# Antibody Fv substitutions against a Bacillota cyclophilin-like domain

Target, a cyclophilin-like domain-containing protein: MAYQGWTEPIEQVGATDESKNENSHAVDGRIKLTFNNEEVIVKMDDNPTSRDFIRLLPLTLTLEDYAGTEKINYLEKRLSTVDAPSGIDPSVEDFTYYSPWGNMAIFYKDFHYSNGLIKLGKIESGIEKLANMTGIFTVKIEKMD

Starting Fv: VH: QVQLVQSGAEVKKPGASVKVSCKASGYPADNYRIHWVRQAPGQGLEYMGWINRDNGKTNYAQKFQGRVTMTRDTSISTVYMEVRRLRSDDTAVYYCATVHYDRDVWGQGTLVTVSS VL: DIVMTQSPSSLSASVGDRVTITCRASQNIRYPLHWYQHEPGKAPKLLIYAADYLAGGVTSRFSGSGSGTDFTLTISTLQPEDFATYYCLQQRSYPRTFGGGTKVDIK

Co-folded model of the target and the binder:
Amino acid sequence: MAYQGWTEPIEQVGATDESKNENSHAVDGRIKLTFNNEEVIVKMDDNPTSRDFIRLLPLTLTLEDYAGTEKINYLEKRLSTVDAPSGIDPSVEDFTYYSPWGNMAIFYKDFHYSNGLIKLGKIESGIEKLANMTGIFTVKIEKMD
Amino acid sequence: QVQLVQSGAEVKKPGASVKVSCKASGYPADNYRIHWVRQAPGQGLEYMGWINRDNGKTNYAQKFQGRVTMTRDTSISTVYMEVRRLRSDDTAVYYCATVHYDRDVWGQGTLVTVSS
Amino acid sequence: DIVMTQSPSSLSASVGDRVTITCRASQNIRYPLHWYQHEPGKAPKLLIYAADYLAGGVTSRFSGSGSGTDFTLTISTLQPEDFATYYCLQQRSYPRTFGGGTKVDIK
């Protein structure tokens, strides 16, 4: 399967055998979040950090609001920051990782540039379903079939 | 460049209430939580809670539930923190702050003196 | 609530000294441990975030280390402007909680 169905360059043949049943990739580049009888689909970027995240799936974890701008979870393991930019300016629907704290962050508001923030993907639709959740809630995250 | 400007010092008697304002400038939207922290003389910093400027929701540290009310007026980009039934041990400098990861902005502080 | 135990509560030091301040969390907070400098009459100033990241505009005399429950702030060469009170703050859980503070006084 080519990493570039969406974004990636073609690499030298035979450089890696990681593409066998590797957990670092999702079918069609998508993952699914399920919570409170709702479902949200994320289109994942293809970078070292997003591949590390996908390798952890499936996950059942909690999300909580941070700053009134995003839903977060402190991951058990830090993700790779290889080739990551120094930071990004997050937009609504960005699915991200904040490397200094080791948390995923899903933005439902725009915010200013943040050092250490790495984009992993973007929610295709339904961000309001996440934004409207209150308190701490459980989410199941899994690769799309 | 975000700034938080707080209202001036207050002198109050025990049993009264005080309402401290915190006006934000330089932020384009009401999507930040404003946190409140105080420091009594000779004491450390003490976290009080937050208000969400976007939707008005609040979260209070246990010690302050029931005596503290935070409100907002989005038309003037201002939040308020009110302490009721003041006691002498409520004498403190009260700070508002915005906090997002490594980006902190603090108000200048408001001294509230409670004396009989 | 997560209790942050900071030590020492005060210390005396001379300009040029190396100063070390510790903070211990009552439970594993992983990385969201921040250090603040506070001078009377001023707002608290962020020095270190996420245990060991230097905040923008902060001199490299300040450094942080640790993760989990045990954290350290170090001032490598104390300067006159560093005589202040220092606080750790955990941002892992609400309510956020400060350590008790460490007052650094001139000897």

The site comprised the target's Asp65–Glu70 stretch, Tyr74, Arg78, Tyr98–Asn103 and the Lys109–Asn115 loop. Binder residues are labelled heavy or light and numbered sequentially along each chain; unlabelled residues belong to the target. All structures and outcomes were computed, and experiments might show otherwise. Each step was compared with the parent, the best design up to that point.

## The heavy loops and CDR-L1

Step 1 combined heavy N31R+Y32R+D54L with light Y31N. Heavy Asn31 and Tyr32 had grazed Ala67, heavy Asp54 had formed a salt bridge with Lys109, and light Tyr31 had packed against Arg78 and Trp101. The variant was likely a far poorer binder than the parent. No reliable pose emerged; the lost charge pair and aromatic packing were plausible, inseparable causes.

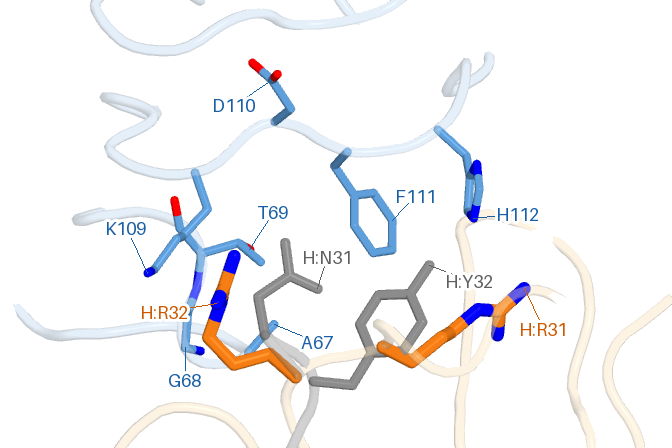
Heavy N31R+Y32R overlaid on the parent's pose near Ala67 and Lys109–His112, with old side chains gray, new ones orange and target residues blue. Dashes in these pictures mark polar contacts in a single prediction; the text goes by what most predictions agree on, which may be fewer bonds.

Step 2 tested light Y31W alone, enlarging the ring against Arg78 and Trp101. Predicted affinity fell sharply. The indole reached Glu76–Arg78, Trp101 and Gly102 and hydrogen-bonded to the Trp101 backbone, but heavy-chain contacts around Asp65–Ala67 rearranged. Its bulk may have shifted the whole Fv.

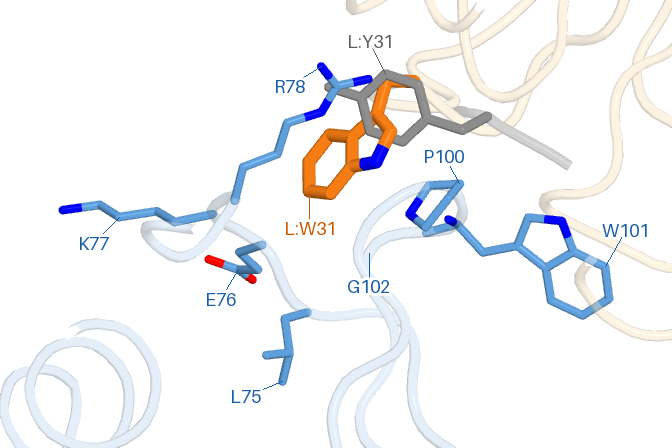
Light Y31W beside Leu75–Arg78 and Pro100–Gly102.

Step 3 joined heavy Y32D+Y101N+D102N to light Y49R. Heavy Tyr101 had packed among Tyr66, Glu70, Tyr98 and Trp101, hydrogen-bonding to Glu70 and Asn103. Heavy Tyr32 and Asp102 had made marginal contacts, and light Tyr49 had rested on Pro100. Expected binding was greatly diminished, and the pose was uncertain. Removing the well-surrounded heavy Tyr101 ring probably contributed.

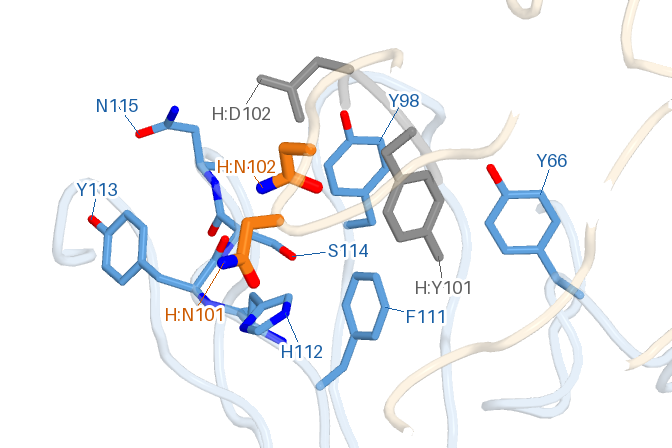
Heavy Y101N+D102N overlaid on the parent's pose near Tyr66, Tyr98 and Phe111–Asn115.

## The Asp65–Gly68 edge

Step 4 introduced heavy R33Y, where arginine had formed a salt bridge with Asp65 and lain against Ala67 and Gly68. The predicted outcome was a gain, and the variant became the parent. Tyrosine kept the packing and hydrogen-bonded to Asp65, although heavy Arg103 lost its bond to the Tyr113 backbone. A rigid, uncharged ring may have suited these small residues better.

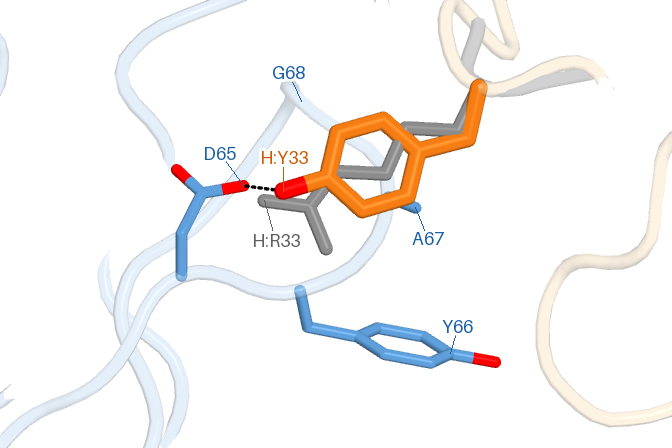
Heavy R33Y against Asp65–Gly68.

Step 5 replaced that tyrosine, combining heavy Y33E with light R30K+P32L+Q91R. Light Arg30 had bonded to the Leu75 backbone, light Pro32 had contacted Tyr74 and Trp101, and light Gln91 had touched Trp101 and bonded to Tyr74. The computed verdict was much reduced binding. The new light residues still reached the target, but light Tyr31 and His34 lost contact with Trp101. The glutamate sat near Asp65, suggesting charge repulsion as one cause.

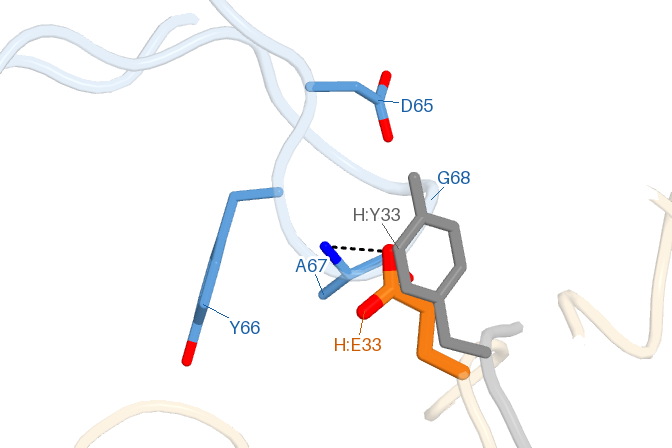
Heavy Y33E beside Asp65–Gly68.

## The Trp101 face and the light loops

Step 6, light Y31G, removed the side chain lying on Arg78 and Trp101. This was likely a far weaker binder. Glycine only brushed Tyr74, and light His34 lost its hydrogen bond to Trp101. Together with step 2, this suggested a need for a ring of about tyrosine's size.

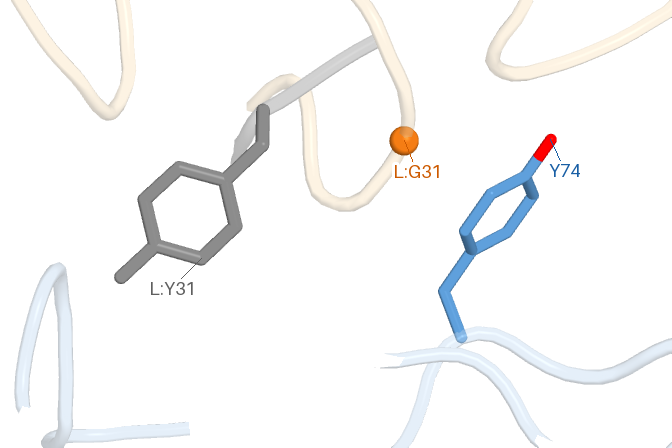
Light Y31G near Tyr74, with the parent overlaid on the new pose.

Step 7, heavy Y101H, changed the ring that bonded to Glu70 and Asn103 amid the target's aromatics. Predicted affinity dropped steeply. Histidine retained the aromatic contacts and the backbone bond to Tyr66, but lost both polar partners, presumably because it was too short. The light His34 bond also disappeared.

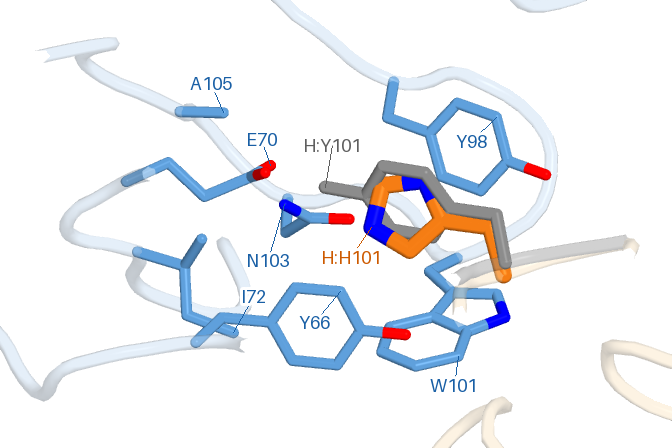
Heavy Y101H among Tyr66, Glu70, Tyr98, Trp101 and Asn103.

Step 8 made light A55K at a CDR-L2 position without steady target contact. Expected binding improved, and the substitution was carried forward. Lysine made no steady contact either, so the contacts left the gain unexplained.

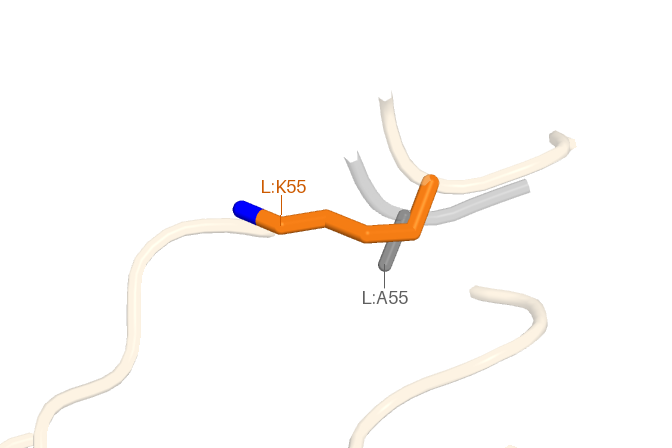
Light A55K, with no target residue close enough to be drawn.

Step 9, light R96K, altered an arginine at the fringe of Tyr66 and Trp101. Relative to the parent, the modelled outcome was a loss. Lysine had no steady contact, and light His34 again released Trp101. Arginine's reach or flat guanidinium group may have mattered beyond its charge.

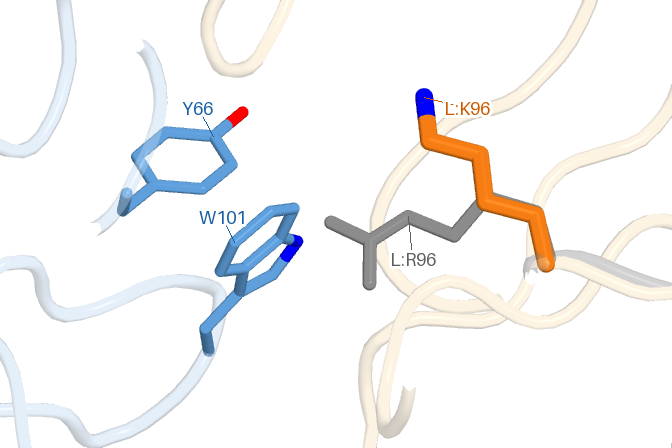
Light R96K near Tyr66 and Trp101.

## CDR-H1 and the Phe111–His112 loop

Step 10 tested heavy D30T, where aspartate had packed against Phe111 and His112. The predicted verdict was essentially unchanged binding, and the parent was retained. Threonine traded that packing for a hydrogen bond to His112, apparently an even exchange.

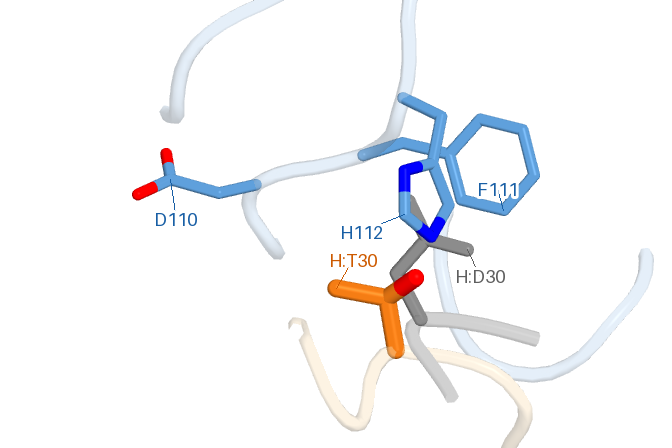
Heavy D30T beside Asp110–His112.

Step 11, heavy Y32F, removed the hydroxyl from a tyrosine that by then lay against Gly68, Thr69 and Lys109. The variant was likely a poorer binder. Phenylalanine only skimmed Ala67 and Phe111, and heavy His100 lost a hydrogen bond to Thr69. The hydroxyl may have helped seat the ring among polar neighbours.

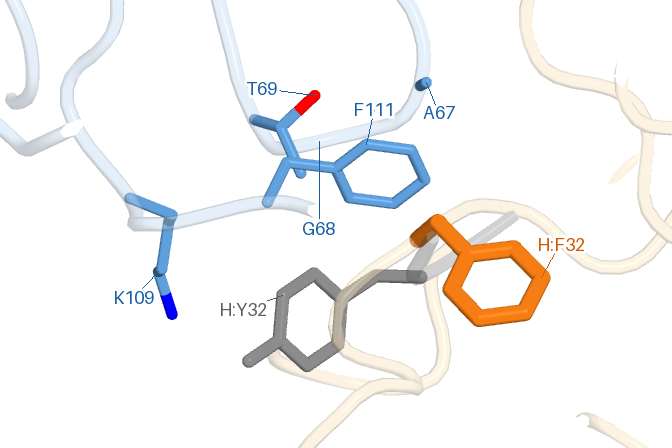
Heavy Y32F near Ala67–Thr69, Lys109 and Phe111.

Step 12 combined heavy D30S with light P32Y+Y53R+Y94R. Heavy Asp30 had contacted Phe111 and His112, light Pro32 had met Tyr74 and Trp101, and light Tyr53 had covered Pro100; light Tyr94 had no steady partner. Predicted affinity went far down, with no dependable pose. Crowding at light position 32 was one possible cause.

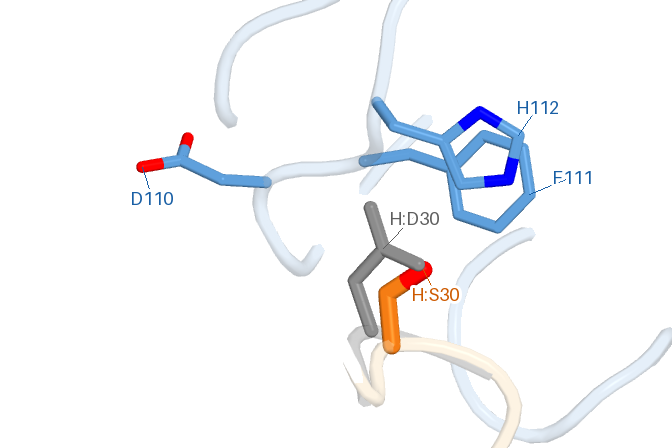
Heavy D30S beside Asp110–His112.

## CDR-H3 and its surroundings

Step 13 paired heavy V99I+H100P with light R30H+Y49D. Heavy His100 had packed against Tyr66, Ala67 and Phe111 and bonded to Thr69 and Glu70, while heavy Val99 had grazed Tyr66. Light Arg30 had engaged Tyr74, and light Tyr49 had touched Pro100. Expected binding was severely diminished, and no pose could be trusted. Proline could not supply histidine's hydrogen bonds and may have distorted CDR-H3, though its effect was not isolated.

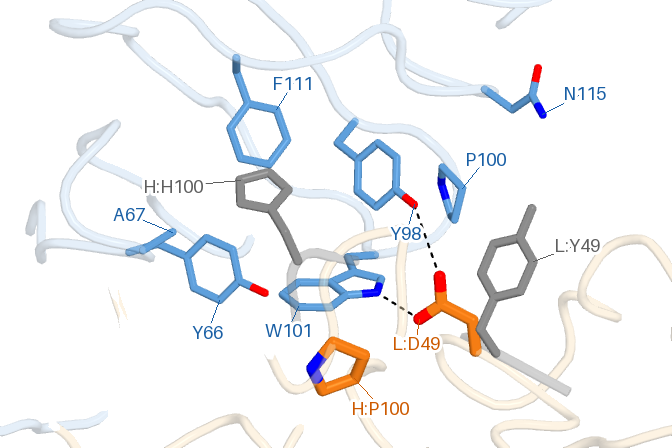
Heavy H100P and light Y49D near Tyr66, Ala67, Pro100, Trp101 and Phe111.

Step 14 combined heavy D30T+R53Y+R103F with light Q91L. Heavy Asp30 had touched Phe111 and His112, heavy Arg103 had touched His112, and heavy Arg53 had lacked steady contact. Light Gln91 had engaged Tyr74 and Trp101. The predicted outcome was a gain, and all four were kept. Heavy Phe103 packed against Phe111 and His112, while light Leu91 lay on Trp101 and made a backbone hydrogen bond with Tyr66. Heavy Thr30 and Tyr53 had no steady partners. Nonpolar packing against target rings plausibly helped, but no single substitution could be credited.

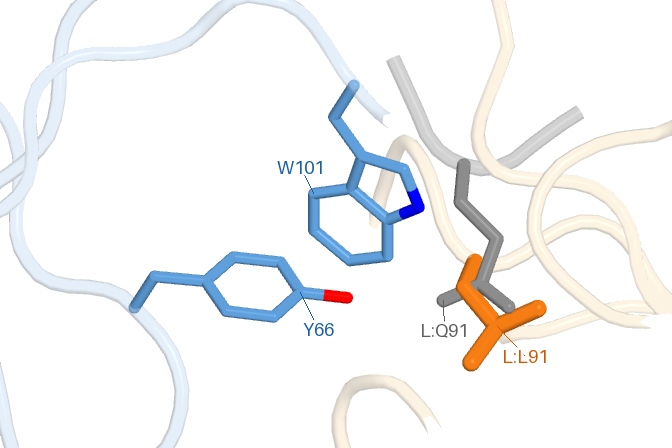
Light Q91L beside Tyr66 and Trp101.

## The resulting interface

The best design carried heavy D30T+R33Y+R53Y+R103F and light A55K+Q91L. It was predicted to bind far better than the starting Fv, with a confidently modelled interface.

Its sequence was: VH: QVQLVQSGAEVKKPGASVKVSCKASGYPATNYYIHWVRQAPGQGLEYMGWINYDNGKTNYAQKFQGRVTMTRDTSISTVYMEVRRLRSDDTAVYYCATVHYDFDVWGQGTLVTVSS VL: DIVMTQSPSSLSASVGDRVTITCRASQNIRYPLHWYQHEPGKAPKLLIYAADYLKGGVTSRFSGSGSGTDFTLTISTLQPEDFATYYCLQLRSYPRTFGGGTKVDIK

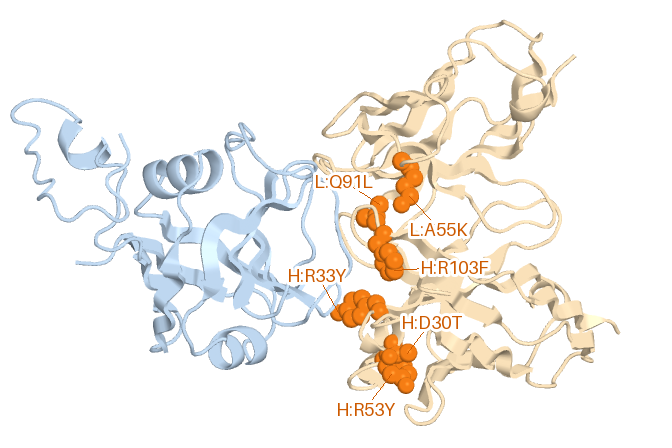
The final complex, with the target pale blue, the binder pale orange and substituted side chains as orange spheres.

Overall, the predictions favored tyrosine at four positions: heavy 101 to reach Glu70 and Asn103, light 31 to cover Arg78 and Trp101, heavy 33 to lie over Ala67 and Gly68, and heavy 32, which ended beside Phe111. Arginine was preferred at light 96, near Tyr66, and lysine at light 55 for reasons unknown. Heavy His100 at Glu70, heavy Asp54 at Lys109, light Pro32 at Trp101, and the nonpolar heavy Phe103 and light Leu91 also carried the interface, though none was tested alone. Heavy 30 tolerated aspartate or threonine.

The predictions disfavored resizing light Tyr31, shortening heavy Tyr101, removing the heavy Tyr32 hydroxyl and, less certainly, placing an acid near Asp65.